Biochemist: How does a small helical binder grip a surface where leucines, valines and alanines lie among charged and polar groups? It has to cover the greasy parts without stranding the charges away from water.

The target is a YokE-like PH domain-containing protein from Actinomycetospora, possibly just one domain of it: MPSMAHPIRHGSTTPDHPRRPHPLSARLPRFDETVQYDVIRDSLMPEEQIDGVYASDSAIALCGITNRRVILLDTAFPGGRAALITAPYSRITTVAYVSTEDDPIFSRTVAIQIGRTFYEVTCRGEQQAAEIHDLITWHLID

The starting minibinder has 88 residues: GISEKMREVMRKLIEVLEKYQKGADEEEIKEEAQKLLKELKEERKKEKDPKITADLFIIIILIKLFIYEPNDRYANTIIKMLRNLLSQ

Here is the predicted structure of the unmutated complex.
Amino acid sequence: MPSMAHPIRHGSTTPDHPRRPHPLSARLPRFDETVQYDVIRDSLMPEEQIDGVYASDSAIALCGITNRRVILLDTAFPGGRAALITAPYSRITTVAYVSTEDDPIFSRTVAIQIGRTFYEVTCRGEQQAAEIHDLITWHLID
Amino acid sequence: GISEKMREVMRKLIEVLEKYQKGADEEEIKEEAQKLLKELKEERKKEKDPKITADLFIIIILIKLFIYEPNDRYANTIIKMLRNLLSQ
Repeated sequence: MPSMAHPIRHGSTTPDHPRRPHPLSARLPRFDETVQYDVIRDSLMPEEQIDGVYASDSAIALCGITNRRVILLDTAFPGGRAALITAPYSRITTVAYVSTEDDPIFSRTVAIQIGRTFYEVTCRGEQQAAEIHDLITWHLID
Repeated sequence: GISEKMREVMRKLIEVLEKYQKGADEEEIKEEAQKLLKELKEERKKEKDPKITADLFIIIILIKLFIYEPNDRYANTIIKMLRNLLSQ
């Protein structure tokens, strides 16, 4: 945790100020199952690093989050197709928790806005949804 | 064009997925799908048309996900994509 005596507005502008904790400081990527992890790993660019890989129960089959982009497998792509969507963070407008009448307090669904389209990722649980939200938020701000 | 061997593999995949949707034993379906996945991967390596290889890349991903966790949504999507390729 960074020091509370910090100057507020900066990344690491003073040499003696501890760097703020980073959600990507974990050494091992989070993933739900090996199969989704392998799919994302096989499509990475050189030196690209996985932050997390998440299974989804929606039309989106999986969500990969890397240090460069978000990767979505959309099984409901027009024309009865599937698409492996790549979205660099500059193309992501919004990441949002989605509550429903059935789960107004405990959301496992995150919506990711790419261009003008919202893609819903319905995670295995609330922890996974929170991780996606935090990772993407960090990359959007950074 | 798609080779006759690849067409044969794709037809067999459709048959296996349709058997799954009709209630065939899941472990038998996974075993059959795994064998056909291996054949499909080998035939993809020989394919030269980039549009076909791109479609097969996505189909292969979906088959891997289906084998891990079978469900009708994946089966339906795979069948539709295979039928689209076979219609060409």

Structural biologist: Its third and fourth helices face the target. All structures and outcomes here are computed by comparing predicted interfaces, not measured.

Biochemist: Each round modifies the running best. Are the binder substitutions Arg73Lys and Tyr74His likely to reinforce the interaction?

Structural biologist: No, they are predicted to undermine it. In the fourth helix, Lys73 trades arginine's packing against target Ala59 for hydrogen bonds to target Thr75 and the Ser58 backbone. But His74 only grazes target Ala61 and Thr75, where tyrosine rests firmly. The lost packing may outweigh the new bonds.

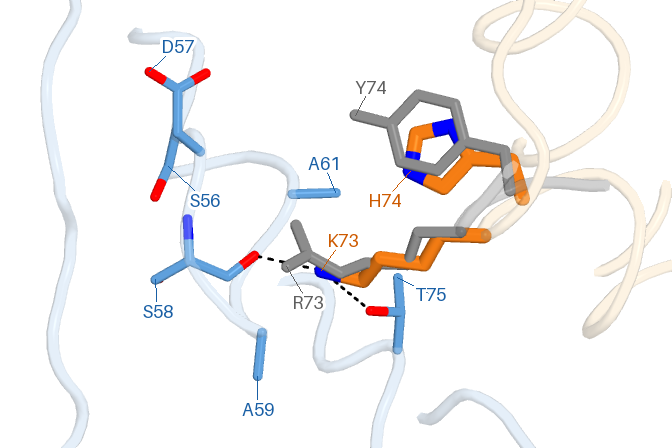
Arg73Lys and Tyr74His near target Ser58, Ala59, Ala61 and Thr75, with old side chains gray, new ones orange and target residues blue. In every panel, a dashed line is a polar contact in that particular model; some don't hold up in repeat predictions, and the text doesn't count them.

Biochemist: How do you rate Arg73Val with Tyr74Asp?

Structural biologist: Very harmful, the prediction says. The binder has no reliable placement, so I can only infer that a short carboxylate poorly replaces a ring covering target Ala61.

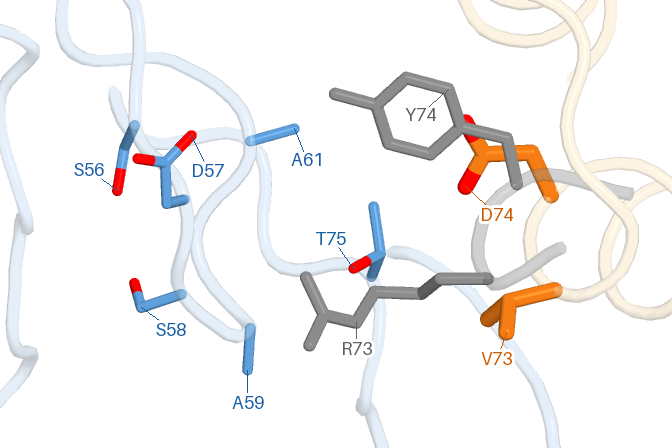
Arg73Val and Tyr74Asp near target Ala59, Ala61 and Thr75.

Biochemist: Evaluate the effect of Tyr68Met and Met81Val on affinity.

Structural biologist: Predicted affinity falls sharply, and the binding geometry becomes uncertain. Tyr68 normally lies against target Glu33 and Val35, and Met81 against target Arg81 and Ala82. Removing a ring and shortening a flexible chain may loosen both patches.

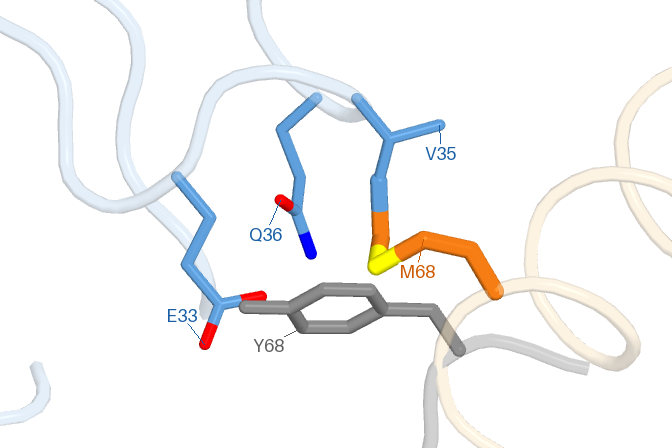
Tyr68Met near target Glu33, Val35 and Gln36.

Biochemist: What happens if we go with Arg73Ile and Met81Glu?

Structural biologist: Modelled binding gets much weaker, with no trustworthy arrangement to inspect. Glutamate might seem a partner for target Arg81, but methionine's nonpolar packing there may matter more. Losing the binder's Arg73 could also be responsible.

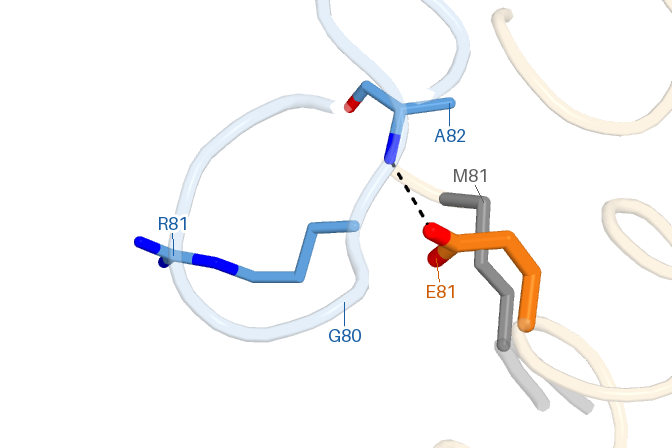
Met81Glu near target Gly80, Arg81 and Ala82.

Biochemist: Should Ile58Trp with Tyr68Ile keep, gain or lose binding?

Structural biologist: It is expected to lose a great deal, and no convincing complex emerges. Ile58 fits against target Ala82 and Ala83, where tryptophan may be too bulky, while isoleucine at 68 lacks tyrosine's reach.

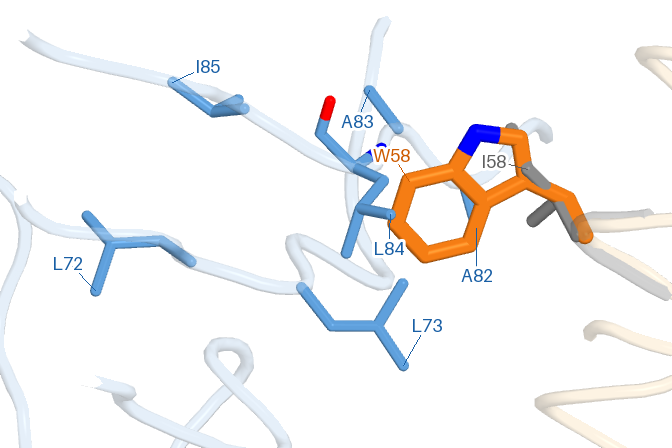
Ile58Trp, overlaid on the earlier pose, near target Ala82, Ala83 and Leu84.

Biochemist: Are Asp72Asn and Lys80Asn likely to reinforce the interaction?

Structural biologist: Yes, it is predicted to strengthen, and this becomes the running best. The contacts don't explain why: before and after, position 72 has no lasting partner and position 80 merely brushes target Gly80.

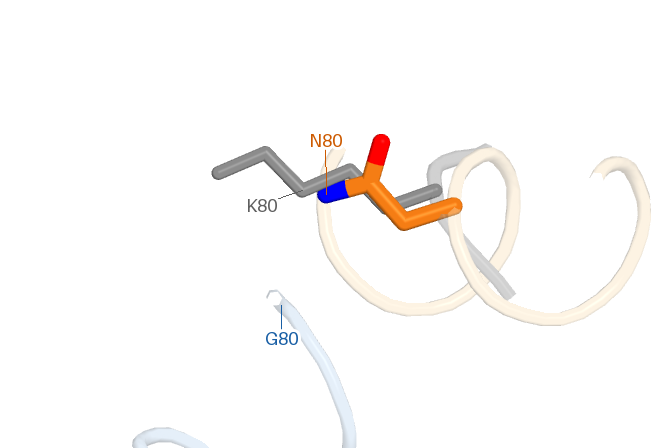
Lys80Asn near target Gly80.

Biochemist: Rate Leu62Met, Tyr74Trp and Thr77Val together.

Structural biologist: Beneficial, by prediction, and all are carried forward. Met62 keeps leucine's contact with target Leu73 and extends to target Thr75 and Ala82. Trp74 covers target Ala61 and Thr75, as tyrosine does. Val77 gives up threonine's hydrogen bond to the target's Thr75 backbone and settles against its Arg81 and Ala82, while the binder's Arg73 now bonds to that threonine. Broader nonpolar coverage plausibly helps, though no single substitution can take the credit.

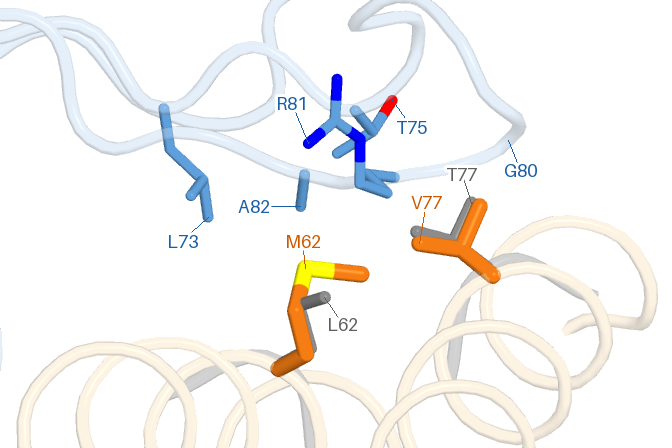
Thr77Val and Leu62Met near target Leu73, Thr75, Arg81 and Ala82.

Biochemist: What is the effect of Tyr68Phe and Val77Ala on affinity?

Structural biologist: Computed affinity drops steeply. Phe68 preserves the ring's packing but lacks the hydroxyl that, in the running best, hydrogen-bonds to target Glu33. Ala77 is apparently too short to fill valine's place against target Arg81 and Ala82.

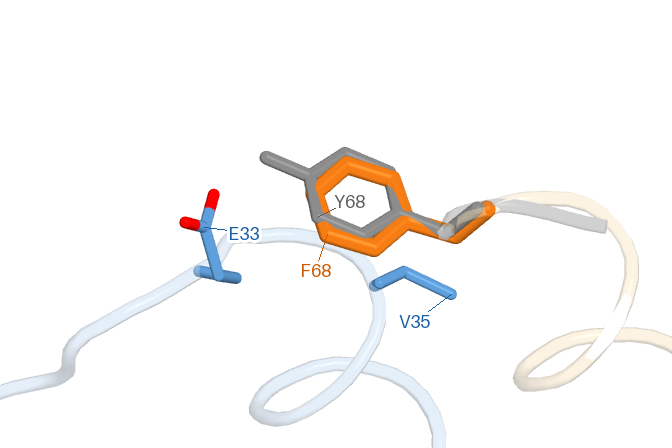
Tyr68Phe near target Glu33 and Val35.

Biochemist: What happens with Ile58Arg and Arg73Gln?

Structural biologist: Predicted binding gets far weaker, and the binder's position is unresolved. Ile58 now sits against target Ala82 and Leu84, where burying a charge is probably costly. Glutamine may also miss arginine's hydrogen bond to target Thr75.

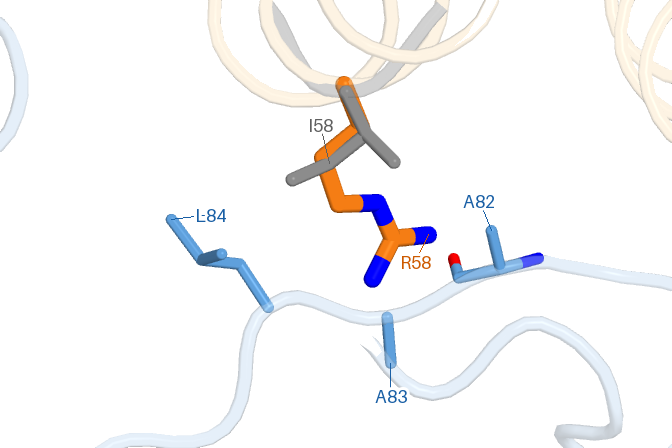
Ile58Arg, overlaid on the earlier pose, near target Ala82, Ala83 and Leu84.

Biochemist: Does combining Phe57Ser, Lys64Trp and Tyr68Gln keep, gain or lose binding?

Structural biologist: It is expected to lose heavily. Trp64 gains packing against target Glu33, Val35 and Gln36, but Gln68 lets go of that patch. The binder shifts, and its Glu69 loses a salt bridge to target Arg124. A large new side chain may win local contacts while disturbing the wider fit.

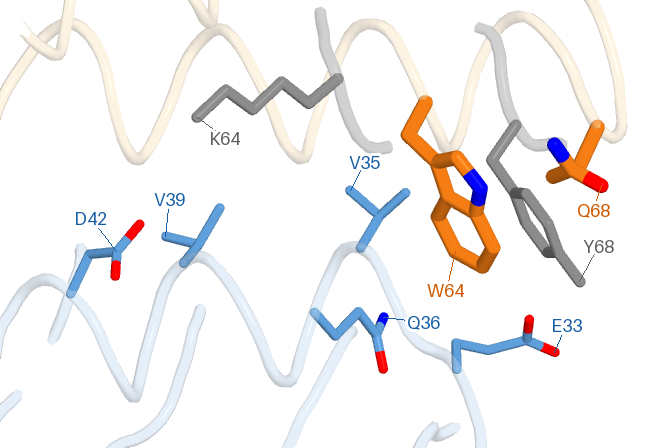
Lys64Trp and Tyr68Gln near target Glu33, Val35 and Gln36.

Biochemist: Are Tyr68Asn and Val77Ala likely to reinforce the interaction?

Structural biologist: No, they badly undermine it in the prediction. Asn68 still meets target Val35 but loses target Glu33. Ala77 again forfeits valine's packing, and the binder's Arg73 loses its bond to target Thr75. Either substitution could be costly.

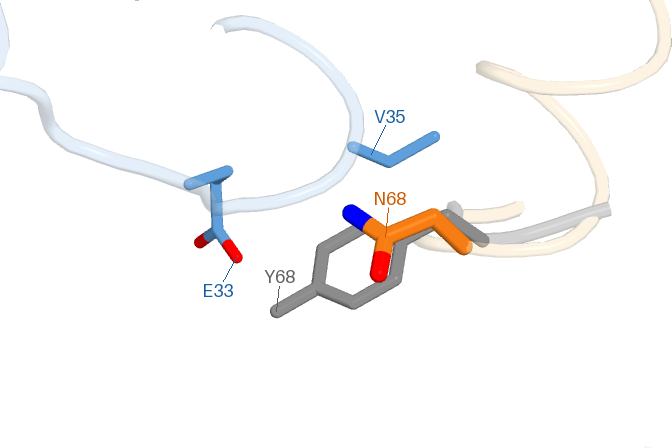
Tyr68Asn near target Glu33 and Val35.

Biochemist: How would you rate Ile61Met with Tyr68His?

Structural biologist: Beneficial, as modelled, and both join the running best. Isoleucine rests only on target Val39, whereas Met61 also reaches target Leu73 and Leu84. His68 retains target Val35 but gives up target Glu33, so that hydrogen bond appears dispensable. Methionine's reach into the hydrophobic patch is a plausible explanation, though the pair isn't separated.

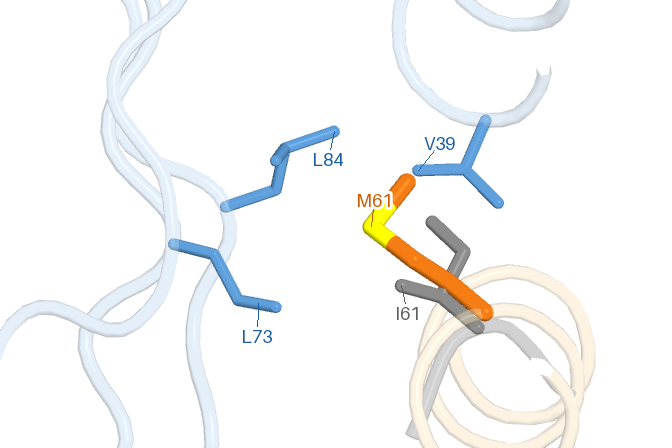
Ile61Met near target Val39, Leu73 and Leu84.

Biochemist: Evaluate Phe57Ile, Arg73Gln and Val77Ile for affinity.

Structural biologist: Predicted affinity decreases. Ile77 adds contact with target Thr75, but Gln73 loses the hydrogen bond there, and Ile57 abandons phenylalanine's packing against target Asp42 and Ser43. The losses seem to dominate.

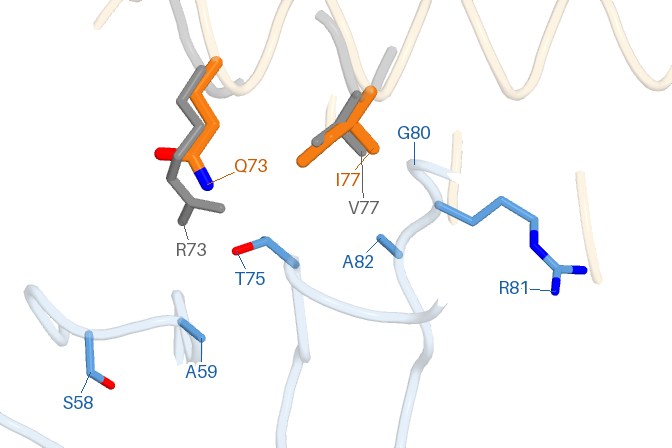
Val77Ile and Arg73Gln near target Thr75, Arg81 and Ala82.

Biochemist: What happens if we choose Phe57Met and Leu65Ser?

Structural biologist: Modelled binding gets much weaker, leaving no dependable geometry. Small, polar serine probably cannot replace leucine against target Gln36, and methionine lacks phenylalanine's flat face.

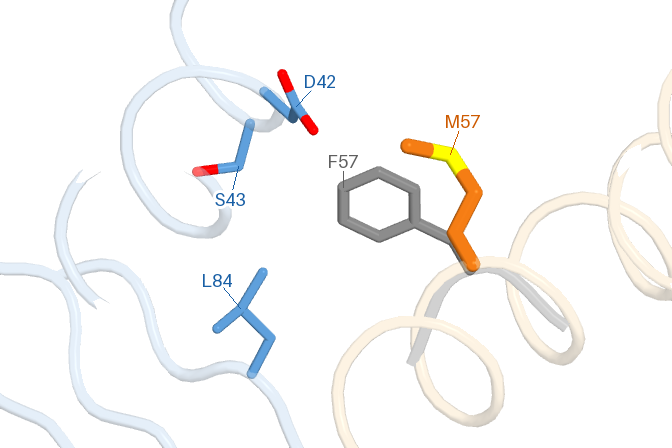
Phe57Met, overlaid on the earlier pose, near target Asp42, Ser43 and Leu84.

Biochemist: Would Leu65Met with Arg73Gln keep, gain or lose binding?

Structural biologist: A large loss is expected. Met65 keeps target Gln36 and adds target Leu62, but Gln73 hardly reaches target Thr75. The missing hydrogen bond is a suspect, although the contacts don't fully explain so large a fall.

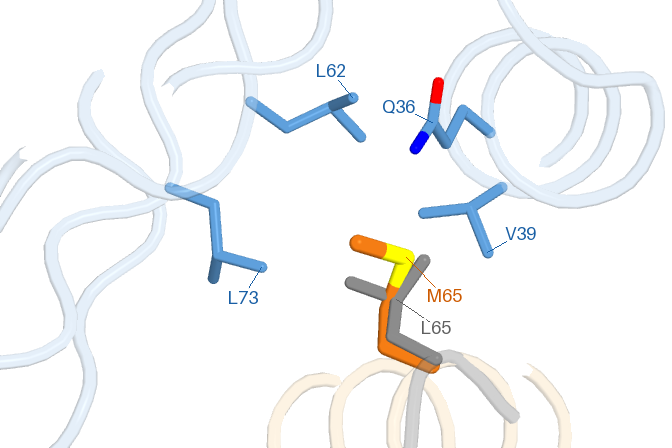
Leu65Met near target Gln36, Val39 and Leu62.

Biochemist: Are Glu15Lys and Asn84Asp likely to reinforce the interaction?

Structural biologist: No, it is predicted to stay about the same, so neither is kept. Position 15, in the first helix, makes no persistent contact either way, and position 84 loses only a glancing touch with target Arg81.

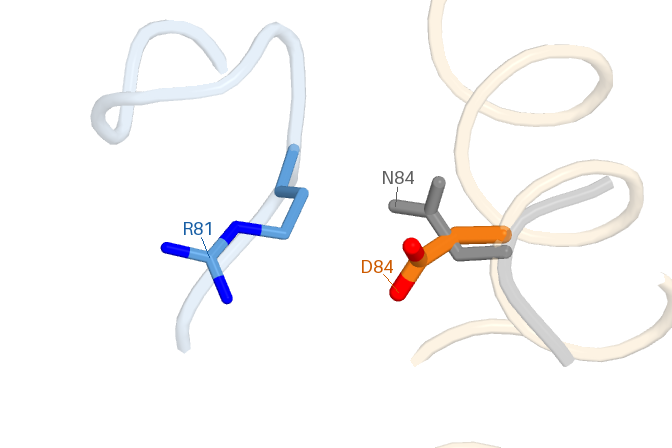
Asn84Asp near target Arg81.

Biochemist: Rate Met62Ala with Val77Ala.

Structural biologist: Severely harmful in the prediction, which cannot place the binder with any certainty. Together, Met62 and Val77 cover target Leu73, Thr75, Arg81 and Ala82. Trimming both to methyl groups presumably leaves a hollow.

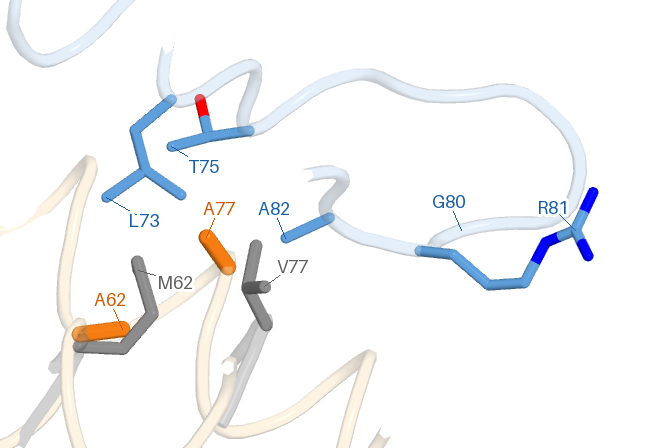
Val77Ala and Met62Ala near target Leu73, Thr75, Arg81 and Ala82.

Biochemist: How do Lys64Leu and His68Asn affect affinity?

Structural biologist: Computed affinity decreases greatly. Leu64 still touches target Val39 but cannot form lysine's salt bridge to target Asp42. Asn68 gains a hydrogen bond to target Glu33, yet the binder's Glu69 now lies close to that same negative charge. Poorer electrostatics may explain the result.

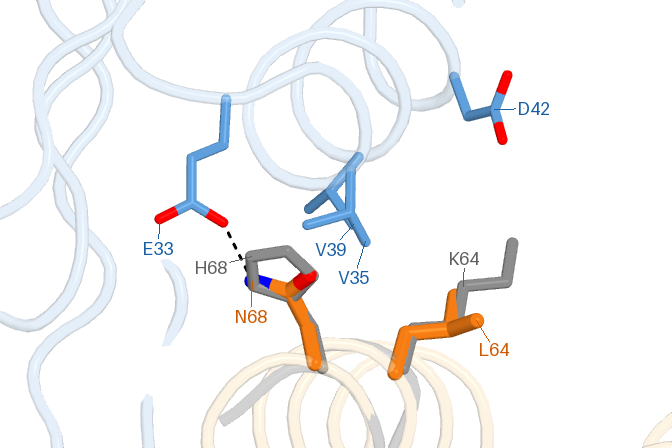
Lys64Leu and His68Asn near target Glu33, Val35, Val39 and Asp42.

Biochemist: Which design comes out best overall?

Structural biologist: The one from round twelve, predicted to bind far better than the start. It carries Ile61Met, Leu62Met, Tyr68His, Asp72Asn, Tyr74Trp, Thr77Val and Lys80Asn.

Its sequence is: GISEKMREVMRKLIEVLEKYQKGADEEEIKEEAQKLLKELKEERKKEKDPKITADLFIIIMMIKLFIHEPNNRWANVIINMLRNLLSQ

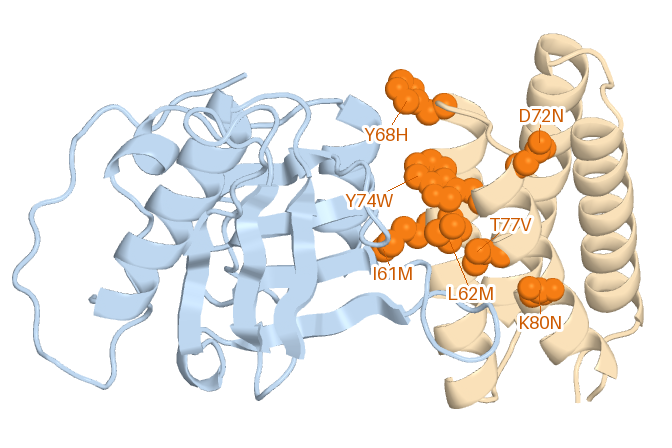
The final complex, with the target pale blue, the binder pale orange and side chains that differ from the start as orange spheres.

Biochemist: So what does this target want from a binder?

Structural biologist: The predictions favor a well-filled nonpolar core, though every round combines substitutions, so individual preferences are inferred. On the third helix, that means Ile58 and flexible methionines at 61 and 62 over target Val39, Leu73, Ala82 and Leu84, flanked by Phe57, Leu65 and a polar ring, histidine or tyrosine, at 68. On the fourth, it means a large aromatic at 74 over target Ala61, with Val77 and Met81 against target Arg81 and Ala82.

Around that core, they favor Lys64 paired with target Asp42, Glu69 with target Arg124, and Arg73 hydrogen-bonded to target Thr75. They argue against replacing Arg73, putting charge at 58, 74 or 81, adding great bulk at 58 or 64, and shrinking 62, 65 or 77.